# Refining an antibody against 3-dehydroquinate dehydratase

The target was bacterial 3-dehydroquinate dehydratase: MKKVLMMHGPSHNMFGHRDKNLYGTVTYEEINRKMEETAKELGLELEIFQSNHEGDFIDKVQEAFFQKVDAVIANPGGWTNSSIAVKDALDILTCPRVEVHMSNVFKKHNGTAQAETAKTATGVIIGFGAEAYCLALQAVAAILKD

The starting binder was an antibody Fv: VH: QVQLQQPGTDLVKPGASVKLSCKASGYDFTKGIIHWVKQRPGQGLEWIGNIFPNSGRTNQNEKFKNKATLTVDKSSSTAYMHLSSLTSEDSAVYYCAIDLQRDDYWGQGTTLTVSS VL: DIVMTQSQKFMSTSVGDRVSVTCKASQNIGSFVAWYQQKPGQSPKALIYSASNRYSGVPDRFTGSGSGTDFTLTISDVQSEDLTEYFCEQYSRLPPTFGGGTKLEIK

The site spanned helices and loops, where hydrophobic target residues F65, F66 and I92 lay alongside polar Q67 and T94 and charged K68 and D70. Numbering is sequential along each chain. All structures and outcomes here are computational estimates, not measurements.

## Variant 1

Heavy-chain G to L at position 32 and F to Y at 52, with light-chain Y to N at 91, showed much poorer predicted binding than the start, which remained the working design.

No reliable pose emerged. Originally, heavy-chain G32 had grazed the target, heavy-chain F52 had met target I92, and light-chain Y91 had rested against target F66 and K68. Leucine may have crowded the glycine's space.

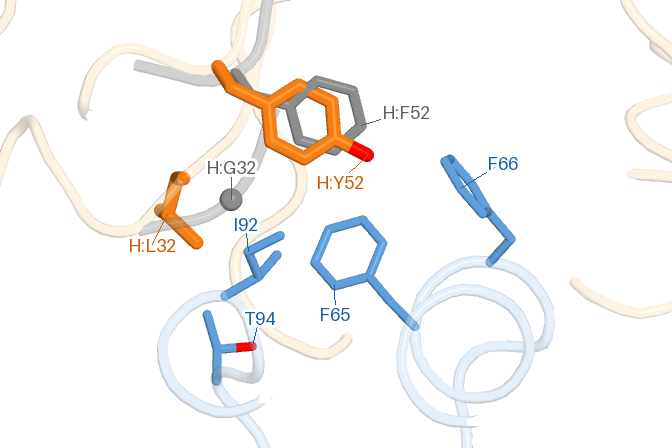
Heavy-chain F52 to Y and G32 to L on the earlier pose (old gray, new orange), near target F65, F66, I92 and T94 (blue). In every panel, a dashed line is a polar contact in that particular model; the text follows the consensus of the predictions, so the two can differ.

## Variant 2

Modeling suggested that light-chain F to Y at position 32, Y to H at 91 and S to Y at 92 greatly tightened binding. This became the working design.

Light-chain Y32 kept its predecessor's contact with target Q67 and also reached K3. Light-chain H91 retained packing against target K68 but exchanged F66 for Q67. Both it and the backbone of previously unengaged position 92 formed hydrogen bonds to target Q67, plausibly anchoring the loop.

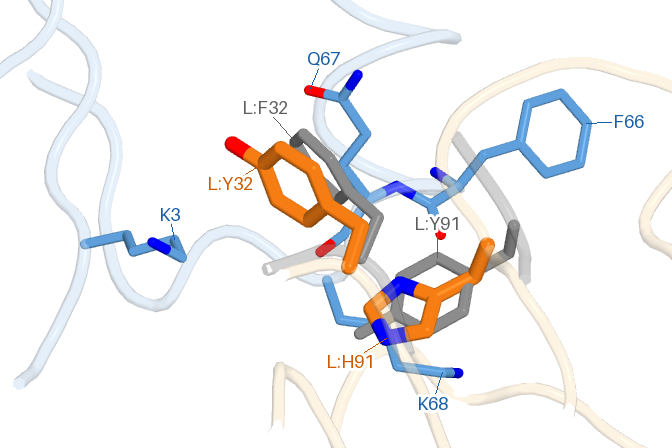
Light-chain Y91 to H and F32 to Y on the new pose, near target K3, F66, Q67 and K68.

## Variant 3

With heavy-chain I to S at position 33 and R to K at 102, plus light-chain N to T at 53, predicted binding was stronger than in the working design. All three were kept.

Heavy-chain K102 formed a salt bridge with target D70, which arginine had only leaned against, though positively charged target K2 remained close. Heavy-chain S33 still touched target F65, and its smaller size may have enabled a new backbone hydrogen bond between heavy-chain G32 and target I92. Light-chain T53 made no lasting contact.

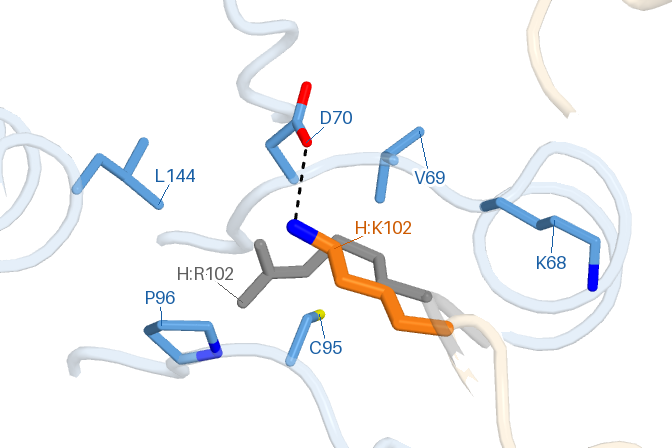
Heavy-chain R102 to K, near target K68, V69, D70 and C95.

## Variant 4

Heavy-chain D to E at position 104, with light-chain H to Y at 91 and Y to N at 92, showed poorer predicted binding and was dropped.

Light-chain position 91 lost its hydrogen bond to the target backbone, by then modeled at F66, and position 92 lost its bond to target Q67. Heavy-chain position 104 had no stable contact either way, so the light-chain losses seemed the likelier cause.

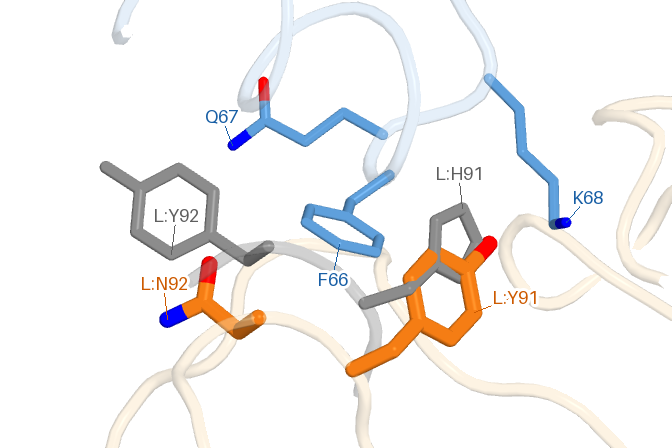
Light-chain H91 to Y and Y92 to N, near target F66, Q67 and K68.

## Variant 5

The modeled complex suggested that heavy-chain K to Y at position 31 and N to V at 54, with light-chain Y to S at 55, greatly loosened binding. The working design stood.

Heavy-chain K31 and N54 had hydrogen-bonded to the target backbone at D91 and D88, respectively. Both bonds vanished, and valine's side chain cannot supply one. Light-chain Y55 had only brushed target K68.

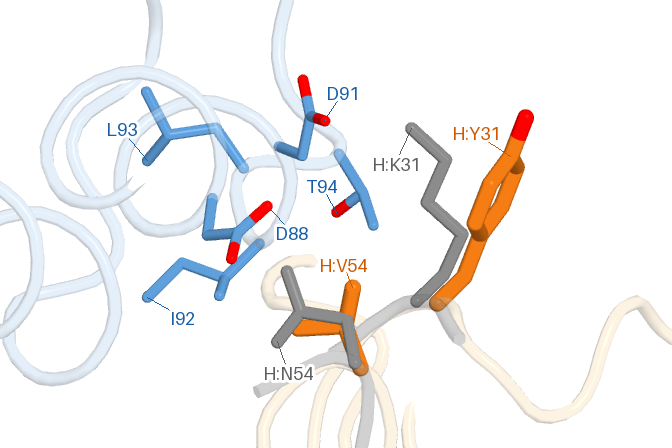
Heavy-chain N54 to V and K31 to Y, near target D88, D91 and I92.

## Variant 6

With heavy-chain G to L at position 32 and N to D at 59, plus light-chain Y to W at 32 and L to W at 94, predicted binding was far weaker. None was kept.

The model found no convincing placement. Heavy-chain G32 and N59 had hydrogen-bonded to target I92 and Q62, while the light-chain pair had covered target K3, Q67 and F66. Three bulkier side chains may have overfilled the interface.

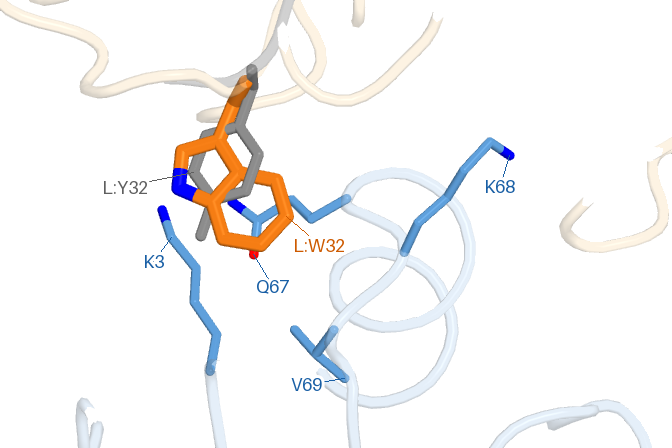
Light-chain Y32 to W, near target K3, Q67 and K68.

## Variant 7

Heavy-chain D to Y at position 99, with light-chain S to Q at 50 and Y to R at 55, showed much poorer predicted binding and was discarded.

The pose was uncertain, but charge offered a possible explanation. Tyrosine removed the acid that had formed a salt bridge with target K68, and arginine added positive charge near that same lysine.

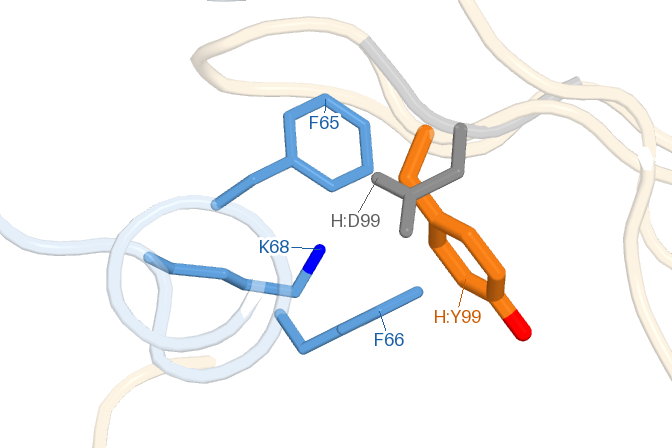
Heavy-chain D99 to Y on the earlier pose, near target F65, F66 and K68.

## Variant 8

Modeling suggested that heavy-chain S to T at position 33 and L to F at 100, with light-chain Y to G at 32, sharply loosened binding. The working design was retained.

The replaced heavy-chain residues had contacted target F65 and T94, while glycine removed the ring that had lain against target K3 and Q67. Without a trustworthy pose, the cause stayed unresolved.

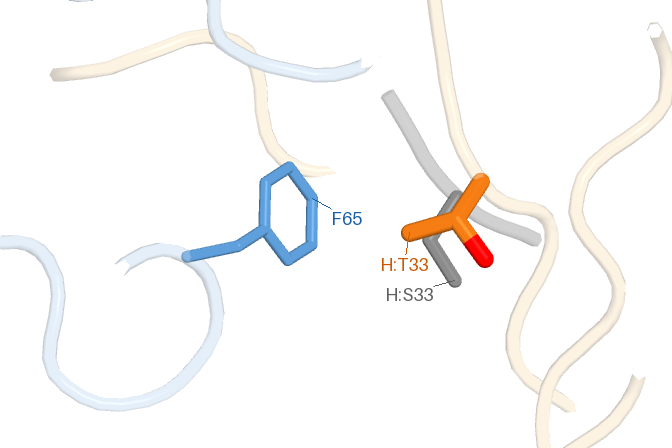
Heavy-chain S33 to T on the earlier pose, near target F65.

## Variant 9

With heavy-chain S to A at position 55 and R to W at 57, plus light-chain S to N at 31 and P to L at 96, predicted binding was stronger. All four entered the working design.

Heavy-chain R57 had only skimmed target I58 and A85. Tryptophan settled against both, along with target D88, A89 and I92. Its broad ring probably suited this largely nonpolar patch, although it was never tested alone. Heavy-chain A55 preserved contact with target D88, light-chain N31 preserved a hydrogen bond to target K3, and light-chain Y32 gained one there. Light-chain position 96 remained unengaged.

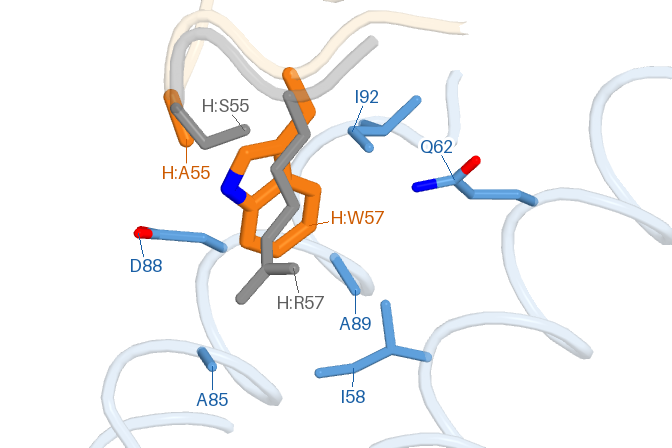
Heavy-chain R57 to W and S55 to A, near target I58, A85, D88, A89 and I92.

## Variant 10

Heavy-chain G to Y at position 32, S to L at 33 and D to M at 99 showed much poorer predicted binding and were dropped.

No dependable pose resulted. Enlarging two small residues beside target I92 and F65 may have blocked close approach, and neutral methionine could not replace the salt bridge to target K68.

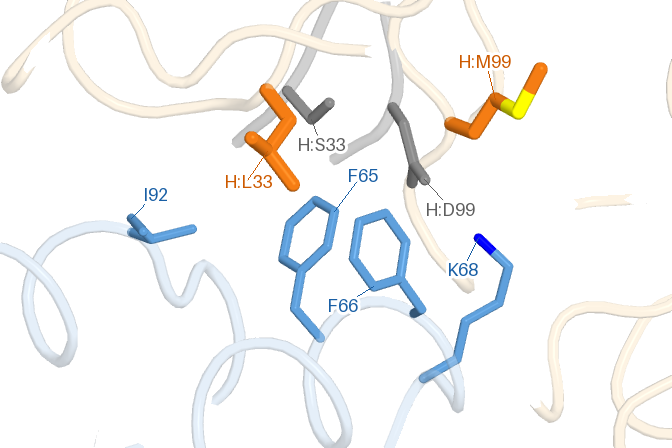
Heavy-chain S33 to L and D99 to M on the earlier pose, near target F65, F66, K68 and I92.

## Variant 11

Modeling suggested that heavy-chain G to Y at position 32 and Q to S at 101, with light-chain Y to W at 55, greatly loosened binding. None was adopted.

As with every replacement of heavy-chain G32 so far, the pose was unresolved. Heavy-chain Q101 had also hydrogen-bonded to target T94 and C95, which serine was probably too short to reach.

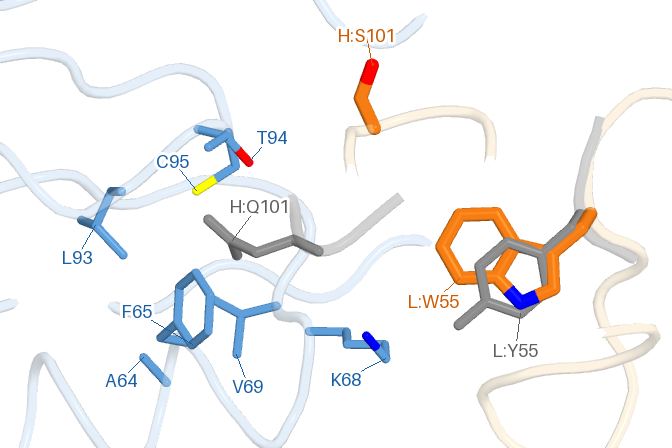
Heavy-chain Q101 to S and light-chain Y55 to W on the earlier pose, near target F65, K68, T94 and C95.

## Variant 12

With heavy-chain S to T at position 33 and L to H at 100, plus light-chain Y to L at 32, predicted binding was far weaker than in the working design, which stood.

The antibody shifted. Heavy-chain position 100 lost target T94, heavy-chain T33 left target F65 to graze G24, and light-chain L32 left target K3 and Q67 to graze D19. These faint contacts apparently offered little compensation.

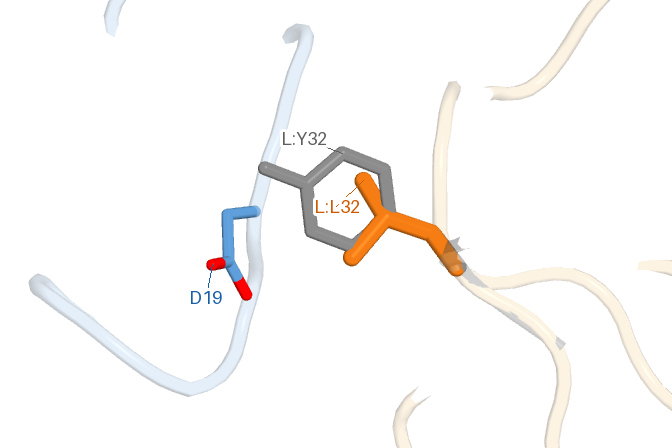
Light-chain Y32 to L on the new pose, near target D19.

## Variant 13

Heavy-chain N to Y at position 59, with light-chain H to W at 91 and L to W at 94, showed much poorer predicted binding and was discarded.

Heavy-chain Y59 kept the hydrogen bond to target Q62, and both new tryptophans touched target F66. However, light-chain position 91 lost its bond to the target backbone, heavy-chain H35 and N50 lost target F66, and heavy-chain W57 lost target I92. The larger rings may have displaced useful neighbors.

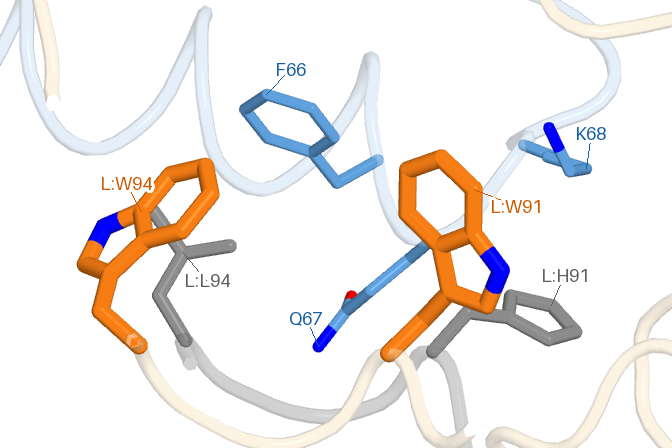
Light-chain H91 to W and L94 to W, near target F66, Q67 and K68.

## Variant 14

The modeled complex suggested that heavy-chain F to L at position 52 and W to F at 57, with light-chain S to K at 50, loosened binding. The working design remained.

Heavy-chain L52 no longer reached target F65 or F66, and heavy-chain F57 traded tryptophan's whole patch for target Q62. Light-chain K50 gained a salt bridge to target D70 and a hydrogen bond to target K68, but the lost packing apparently mattered more.

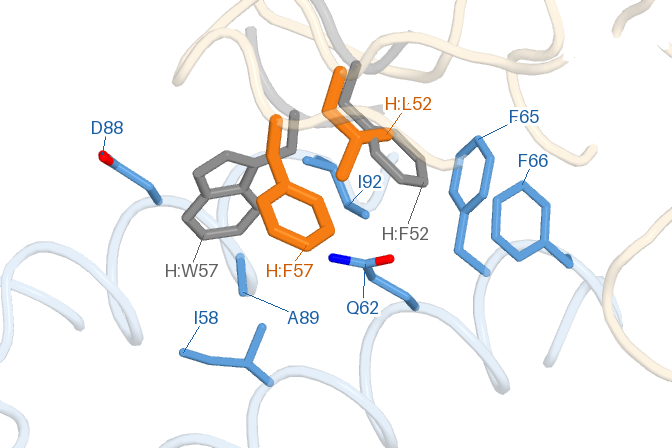
Heavy-chain W57 to F and F52 to L, near target I58, Q62, F65, F66 and I92.

## Variant 15

With heavy-chain F to W at position 52 and L to F at 100, plus light-chain Y to F at 32, predicted binding was weaker. None was carried forward.

Heavy-chain W52 retained phenylalanine's partners, while heavy-chain F100 kept its backbone bond to target T94 but lost the packing. Lacking a hydroxyl, light-chain F32 lost the hydrogen bond to target K3. Bonds to target D91, I92 and Q62 also disappeared, suggesting a wider disturbance.

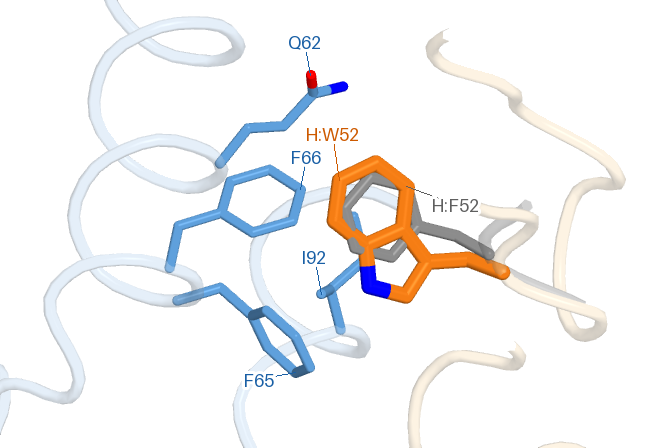
Heavy-chain F52 to W, near target Q62, F65, F66 and I92.

## Variant 16

Heavy-chain G to V at position 32 and L to F at 100, with light-chain H to N at 91, showed much poorer predicted binding and was dropped.

No credible pose emerged. Branched valine may have disrupted glycine's backbone bond with target I92, while asparagine lacked the ring that had rested against target Q67 and K68.

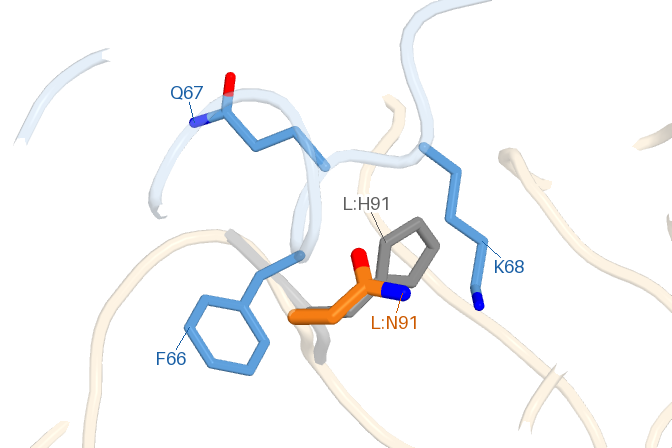
Light-chain H91 to N on the earlier pose, near target F66, Q67 and K68.

## Variant 17

Modeling suggested that heavy-chain F to P at position 52, L to R at 100 and Q to N at 101, with light-chain Y to N at 49, greatly loosened binding. None was kept.

The complex could not be modeled reliably. Plausible causes included removing the rings that had met the target's hydrophobic patch and K68, and shortening the amide that had reached target T94 and C95.

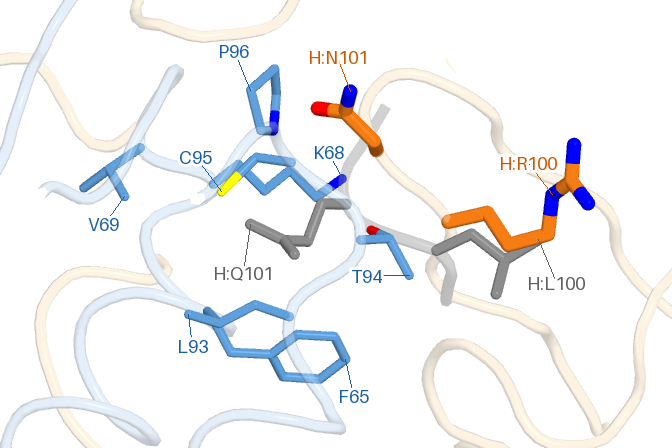
Heavy-chain Q101 to N and L100 to R, near target F65, K68, T94 and C95.

## What the predictions favored

The best design combined variants 2, 3 and 9 and was predicted to bind far better than the start: VH: QVQLQQPGTDLVKPGASVKLSCKASGYDFTKGSIHWVKQRPGQGLEWIGNIFPNAGWTNQNEKFKNKATLTVDKSSSTAYMHLSSLTSEDSAVYYCAIDLQKDDYWGQGTTLTVSS VL: DIVMTQSQKFMSTSVGDRVSVTCKASQNIGNYVAWYQQKPGQSPKALIYSASTRYSGVPDRFTGSGSGTDFTLTISDVQSEDLTEYFCEQHYRLPLTFGGGTKLEIK

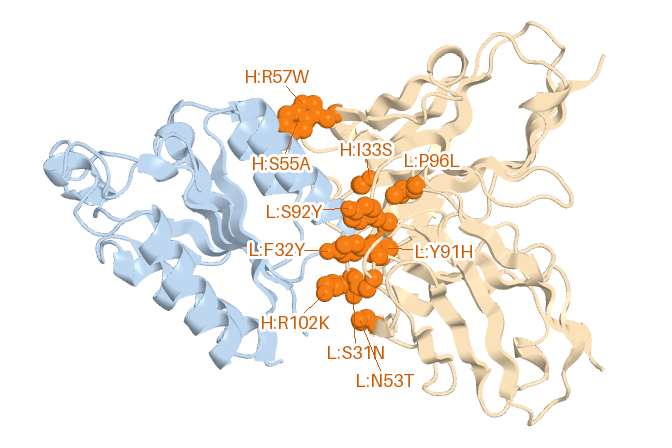
The final complex, with target pale blue, binder pale orange and substituted side chains as orange spheres.

Because substitutions came in groups, individual preferences remained inferences. On the heavy chain, the predictions favored aromatic F52 and W57 over the hydrophobic surface around target I92, with small G32 and S33 nearby. They favored Q101's long amide at target T94 and C95, hydrogen-bond donors at positions 31 and 54, and complementary charges, D99 and K102, opposite target K68 and D70.

On the light chain, they favored polar aromatics: Y32 against target K3 and Q67, H91 bonding to the target backbone, and Y92, whose own backbone met target Q67.

They disfavored combinations that enlarged heavy-chain G32, neutralized D99, replaced L100, shortened Q101 or shrank the aromatic contacts, and those that added bulk around target F66 at the expense of existing contacts.